Interface edits in a minibinder against a Bacteroidales ATP-binding protein

The target is an ATP-binding protein from Bacteroidales.

Target sequence: MLMVQLNPFIIEGYLSPEYFCDRVEETALLTRHLTNRCNVALIAPRRLGKSGLIYNCFQKENIREQYHCIYIDIYDTKNLNEFVYALGKGILTALKPKGRKVWEFFLNMLQSLKSTITFDINGNPEWSVGLGDIQAPDITLDEIFAYLEQADKPCLVAIDEFQTVANYPEKTVEATLRKRIQNCHNANFVFSGSKRHMMALMFTSQSRPFYHSSSIMGLEAINEQTYLDFANHHLARNNKEISAAAFTYLYHHFDGITWYIQYVLNMLYTSISDRSLLQEDDVRMAIDSILSQQRFAYQALLYQLTAKQKQLLIAIAQEGKPSSLMSQEFLQKYHLGASTVQGAVKTLLDRDFITQDEGVYQLCDKFLELSLRAG

Starting binder: MSRFFRGYKRYLFRAFQLYGKYSDEFSRYDSDDRRNLFRDLLDRHGFSEEEKDGTLDIYDKLFR

Predicted structure:
Amino acid sequence: MLMVQLNPFIIEGYLSPEYFCDRVEETALLTRHLTNRCNVALIAPRRLGKSGLIYNCFQKENIREQYHCIYIDIYDTKNLNEFVYALGKGILTALKPKGRKVWEFFLNMLQSLKSTITFDINGNPEWSVGLGDIQAPDITLDEIFAYLEQADKPCLVAIDEFQTVANYPEKTVEATLRKRIQNCHNANFVFSGSKRHMMALMFTSQSRPFYHSSSIMGLEAINEQTYLDFANHHLARNNKEISAAAFTYLYHHFDGITWYIQYVLNMLYTSISDRSLLQEDDVRMAIDSILSQQRFAYQALLYQLTAKQKQLLIAIAQEGKPSSLMSQEFLQKYHLGASTVQGAVKTLLDRDFITQDEGVYQLCDKFLELSLRAG
Amino acid sequence: MSRFFRGYKRYLFRAFQLYGKYSDEFSRYDSDDRRNLFRDLLDRHGFSEEEKDGTLDIYDKLFR
């Protein structure tokens, strides 16, 4: 009999505590802050599991029953209008399963957004496409915060990639949000962000509106042995085990970054190999298979860069973690002109091809880095 | 994955990931048949008409 088997190594999203590796202390700390009416700034590198941590907190029975738990990701937003749209949509999504009276109360408070909300044949609401429908985003934001204050349960609001608001063309968004959040007594917030320097400036600089607004929380990589135990607990379902040496290679190859380790473990879980004890070569083969499958996606992505932008990106990938892109050593090694670097680096940073953290440049995507090194 | 590259269409990255997953199978067919198979694959995976058209525009530029 064929059984459809869930792959226990979740790559995107959150399924349940069983498939979420560790984070027991971090979940407890986040929960204590939020239930003690403290806002949290959660600052950690991309793909280390910040969203999973938030969901692990929100799924707890006492949290789920006592709060409206709202999650939004503002990564792609460009202005206050889009932020307000995302926030309203996130609230409606959280309220829909809780019953008509609950979500109707919210929608009735949103007088400025009536044309944005549509209903299916059964009378269920949906948040339609059409950002132009928000003609007065400040008014809509006031309506949303009035709802948060008057909601039948206190609200927990997680805003992912919060540093995005710092780049909006409206100069007052941070101050506007800070004022409304400070005056809202029925909601608490998690401000999650992966651009660590920007997030640190926003929350720890005396000149910024969010100074003293939140407890600062970070994430480290999951402990290697704890993660190995998790991996082997789940691999055993498919009659597999990863050797400690192979896992050490995998873990350090990706700097302990959860998303990459999950991706490779996901591949190993279903691999064609008949070998029950997975070795380093099995990990290398899984990585090669991933890169092969990704190559066309990376080709399409890179097609949108200029030749000079691509040249700089490849140079950074080959160097790994250069601290200076303008040094004569770097320019000579990769046959780059200073004008090429000056013209290209801002775009690569703005489009998230690379990061600059503590004076060090690096590709944001380790699989892309590996792909470019191989070519 | 696509949500990590600002200013780029998320559906494009997802579409070409999907192409890569089936690329060995597609390689057995000629260029016109591969294009049609790719469109069919996108349809089965819930891509809209706009997304399919946009993906195939890039496909033609890369593999023409």

None of these binders has been made or assayed; all structures and binding outcomes are predictions.

Phe16Val, in the binder's first helix, appears in the prediction to impair binding severely. Phe16 lies against target Phe296, Ala297 and Ala300, whereas the valine variant cannot be placed reliably on the target. Valine is probably too short to cover this nonpolar patch. The starting design remains the reference.

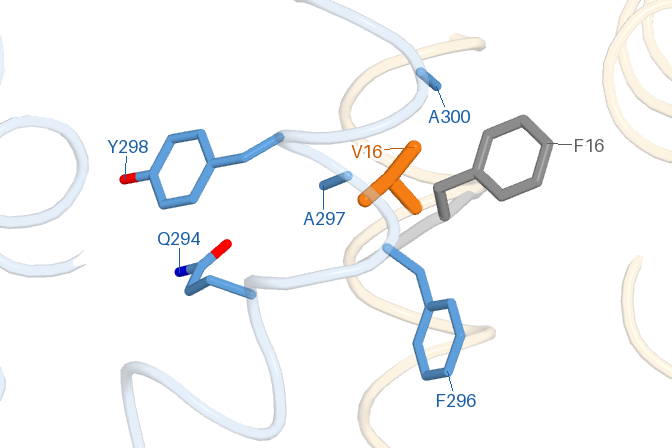
Phe16Val is overlaid on the earlier pose near target Phe296, Ala297 and Ala300, with the old side chain gray, the new one orange and target residues blue. Only one of the repeated predictions is pictured each time, with dashes for its possible hydrogen bonds; some don't hold up in repeat predictions, and the text doesn't count them.

As far as predicted binding goes, Lys9Asn + Leu12Ile is beneficial. Neither original residue in the first helix holds a steady target contact. Asn9 now touches target Leu301 and hydrogen-bonds to Gln304 and the Arg351 backbone, while Ile12 meets target Ala300 and Leu301. Either edit could account for the gain, and both enter the reference.

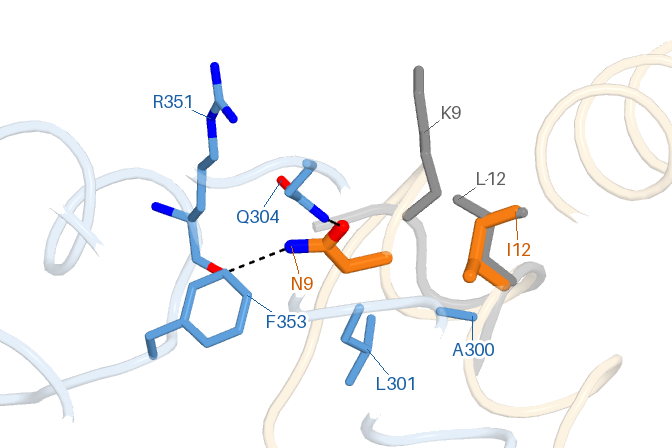
Lys9Asn + Leu12Ile is shown near target Ala300, Leu301, Gln304 and Arg351, with the old binder overlaid on the new pose.

If tested, Asn9Glu is expected to come out behind the reference. Glutamate forms a salt bridge with target Arg351 but gives up asparagine's hydrogen bonds and packing, and binder Ile12 loses its contacts too. The charge pair apparently does not compensate at this partly nonpolar site.

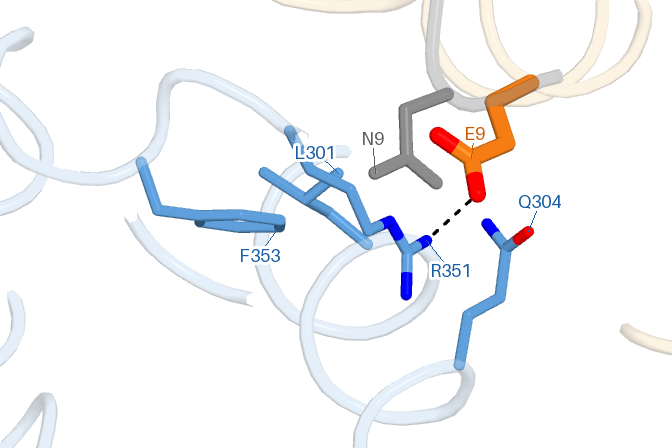
Asn9Glu is shown with target Leu301, Gln304, Arg351 and Phe353.

Tyr19Gln appears to weaken modelled binding greatly. Both side chains reach from the first helix to target Phe296, so the contacts alone do not explain the loss. An aromatic ring may cover that phenylalanine better than a flexible, polar amide.

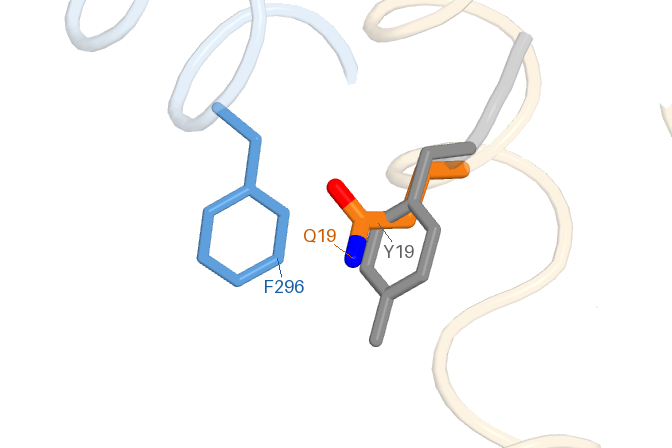
Tyr19Gln is shown beside target Phe296.

For predicted binding, Phe63Glu is neutral. This third-helix position loses its contact with target Phe296, while binder Leu62 gains one with target Gln299. The ring at 63 thus seems more dispensable than that at 19. The edit is not retained.

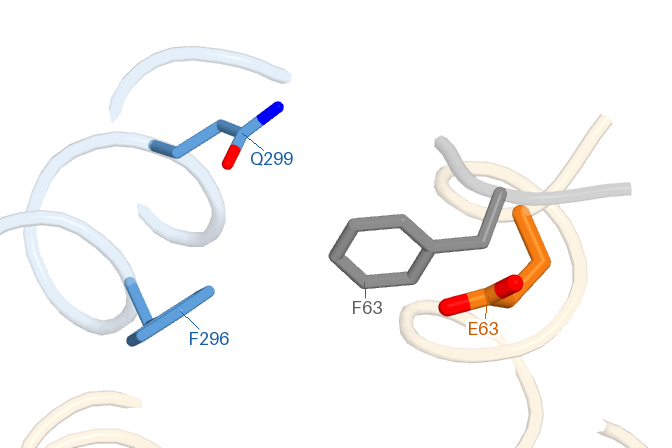
Phe63Glu is shown with target Phe296 and Gln299.

Met1Arg + Arg3Ser + Arg6Lys + Asn9Ser is predicted to fall far behind the reference if tested. In the binder's opening loop, position 1 leaves target Glu12 and Trp259, position 3 stays marginal, and Lys6 lacks arginine's salt bridge to target Asp352. Ser9 keeps none of asparagine's contacts. No single loss can be assigned the blame.

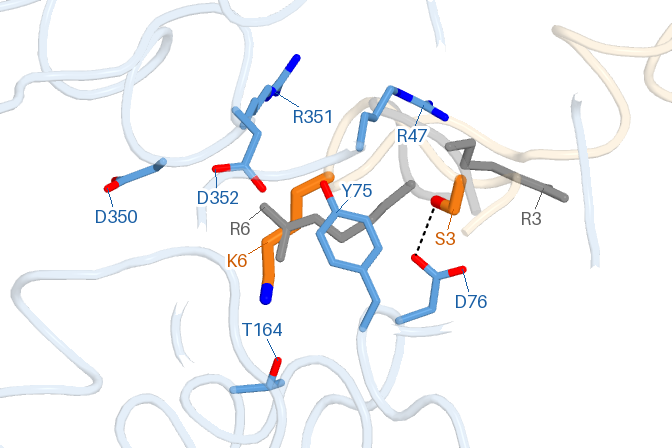
Arg6Lys and Arg3Ser are shown with target Arg47, Tyr75, Arg351 and Asp352.

Arg6Leu + Arg10Val + Ile58Met + Leu62Tyr appears to impair computed binding severely. Replacing the arginines removes salt bridges to target Asp352 and Asp76. In the third helix, Met58 still meets target Ala300, while Tyr62 keeps target Tyr303 but loses Ala300. Lost charge pairing is a plausible cause, though it is not isolated.

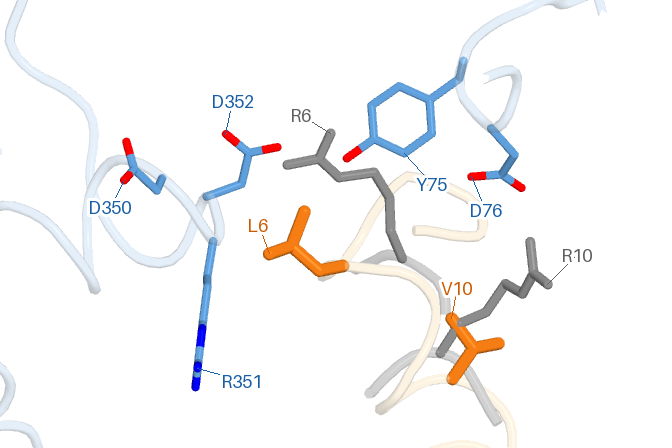
Arg6Leu and Arg10Val are shown with target Tyr75, Asp76 and Asp352.

In terms of predicted binding, Met1Phe + Ser2Pro is neutral. Phe1 keeps methionine's contact with target Glu12, and Pro2 takes over the one with target Trp259, which may offset its loss at position 1. The reference is unchanged.

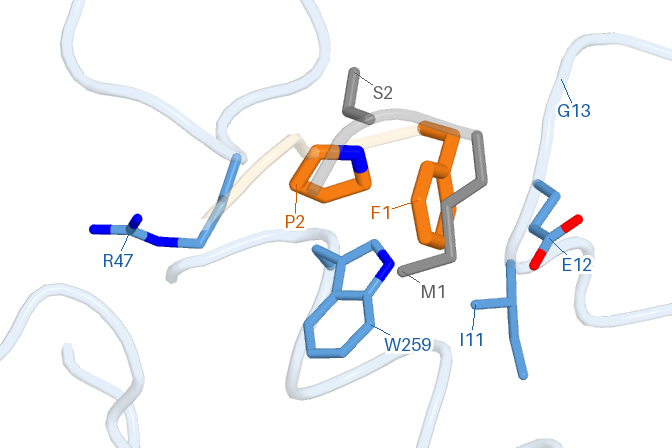
Met1Phe + Ser2Pro is shown near target Glu12 and Trp259, with the old binder overlaid on the new pose.

In a test, Phe4Gln + Asn9Gln would be expected to trail the reference. Binder Phe4 nestles among target Arg47, Trp259, Tyr260, Cys364 and Asp365, where glutamine offers only a hydrogen bond to Asp365. Gln9 retains target Leu301 and Gln304 but loses the bond to the Arg351 backbone. The missing aromatic packing probably matters, although either edit may contribute.

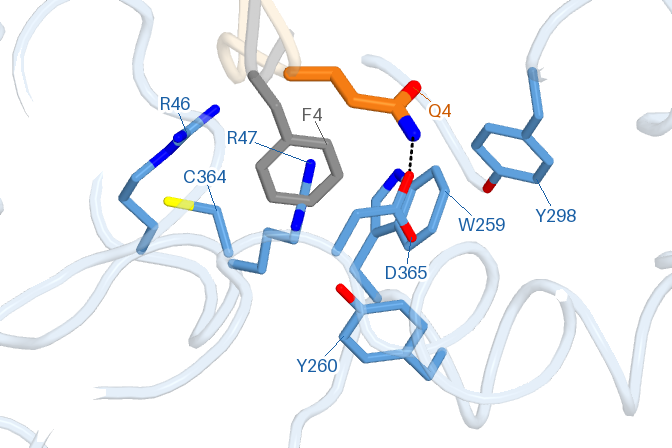
Phe4Gln is shown with target Arg47, Trp259, Tyr260 and Asp365.

Met1Lys + Phe63Glu appears to reduce predicted binding. Lys1 releases target Glu12 and Trp259, and Glu63 releases target Phe296. Because Phe63Glu alone is neutral, the likelier cause is Met1Lys, which puts a charge in place of nonpolar packing.

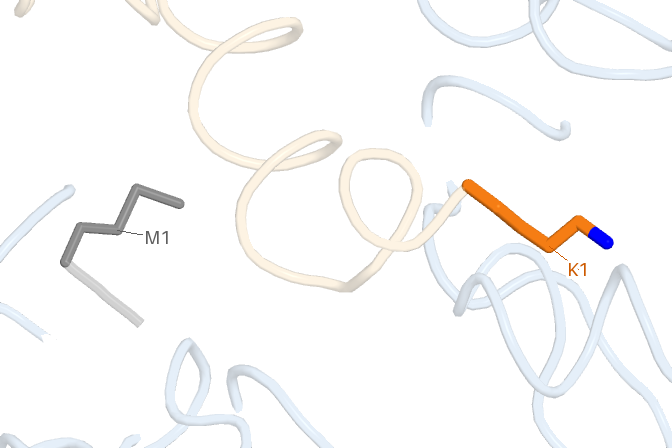
Met1Lys is shown with the old binder overlaid on the new pose and no target residue near enough to draw.

As far as modelled binding goes, Ser23Tyr is beneficial. Both residues touch target Phe296 from the first helix, but tyrosine presumably offers it a broader surface. Elsewhere, binder Phe63 gains a contact with target Gln299. This variant becomes the reference.

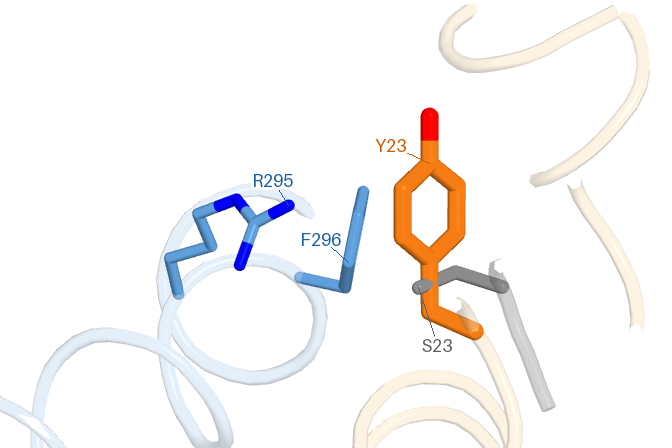
Ser23Tyr is shown beside target Arg295 and Phe296.

If tested, Arg3Met + Ile58Leu is expected to finish level with the reference. Met3 stays against target Arg47 but loses salt bridges to Asp73 and Asp160, while Leu58 preserves isoleucine's contacts with target Ala300 and Tyr303. Those salt bridges may therefore add little. Neither edit is kept.

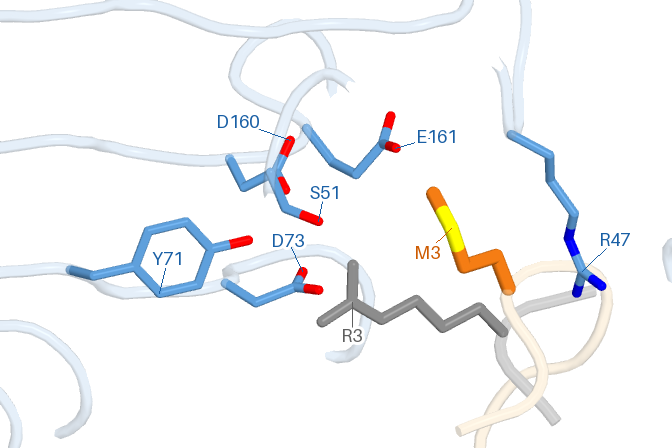
Arg3Met is shown with target Arg47, Asp73 and Asp160.

Arg6Ser + Tyr8Glu + Asn9Leu + Phe13Tyr appears to improve predicted binding. Ser6 exchanges the salt bridge to target Asp352 for hydrogen bonds to the backbone of Asp350 and Arg351. Tyr8 only grazes the target, and Glu8 makes no lasting contact. Leu9 replaces asparagine's hydrogen bonds with packing across target Leu301, Gln304, Arg351 and Phe353. Tyr13 keeps target Ala297 and Leu301, loses Tyr298 and adds a hydrogen bond to Gln294. Fuller packing and new hydrogen bonds may share the credit, and all four edits pass into the reference.

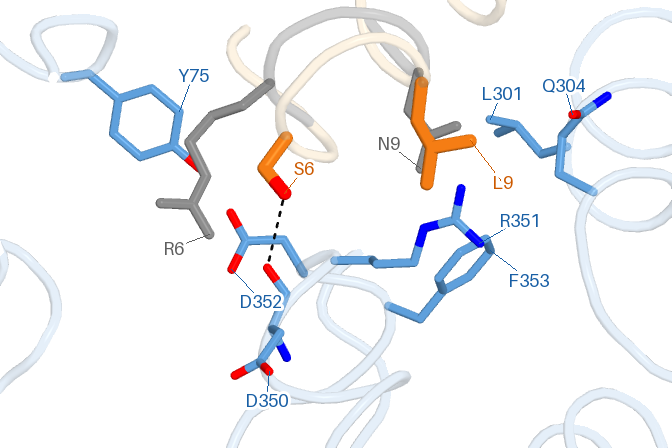
Arg6Ser and Asn9Leu are shown with target Leu301, Gln304, Asp350, Arg351 and Phe353.

For computed binding, Ser6Arg + Glu8Tyr + Leu9Ile + Tyr23Pro is strongly detrimental. The reference uses positions 6, 9 and 23 to engage target residues including Arg351, Leu301 and Phe296, but this variant yields no dependable bound structure to compare. Arg6 and Tyr8 are tolerated in earlier references, so suspicion falls on proline, which can disrupt a helix, and on the branching of Ile9.

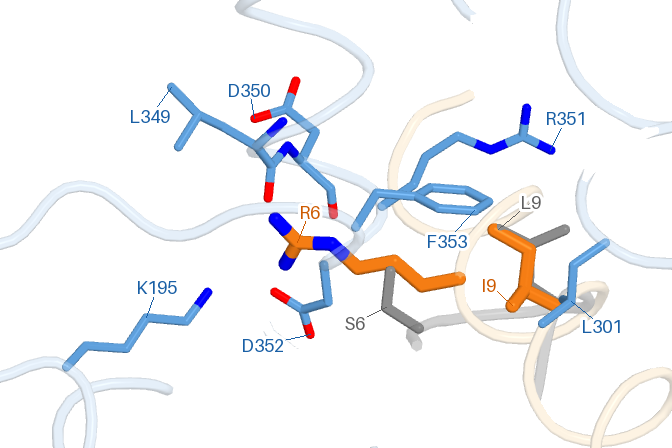
Leu9Ile and Ser6Arg are overlaid on the earlier pose near target Leu301, Arg351, Asp352 and Phe353.

The best design carries Arg6Ser + Tyr8Glu + Lys9Leu + Leu12Ile + Phe13Tyr + Ser23Tyr relative to the start. It is predicted to bind far better, with a confidently modelled interface.

Final binder: MSRFFSGELRYIYRAFQLYGKYYDEFSRYDSDDRRNLFRDLLDRHGFSEEEKDGTLDIYDKLFR

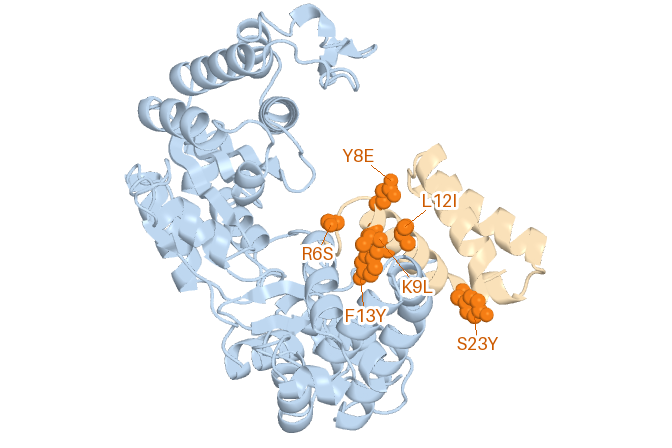
The final complex is shown with the target pale blue, the binder pale orange and side chains that differ from the start as orange spheres.

The predictions favor a first helix with a broad, largely nonpolar face. Aromatic residues at binder positions 16, 19 and 23 cover target Phe296, while Leu9, Ile12 and Tyr13, each introduced alongside other edits, cover the surface around target Ala300 and Leu301. In the binder's loop, Phe4 lies against target Trp259 and Phe5 against target Phe353. The best design also has polar links from binder Ser6 to the target backbone, Arg10 to target Asp76, and Tyr13 and Gln17 to target Gln294, although their separate value is unresolved. Binder positions 3, 58 and 63 seem more tolerant. The predictions disfavor valine at 16, glutamine at 19 and glutamate at 9. Less certainly, they also argue against a positive charge at 1, loss of the ring at 4 and proline within the first helix.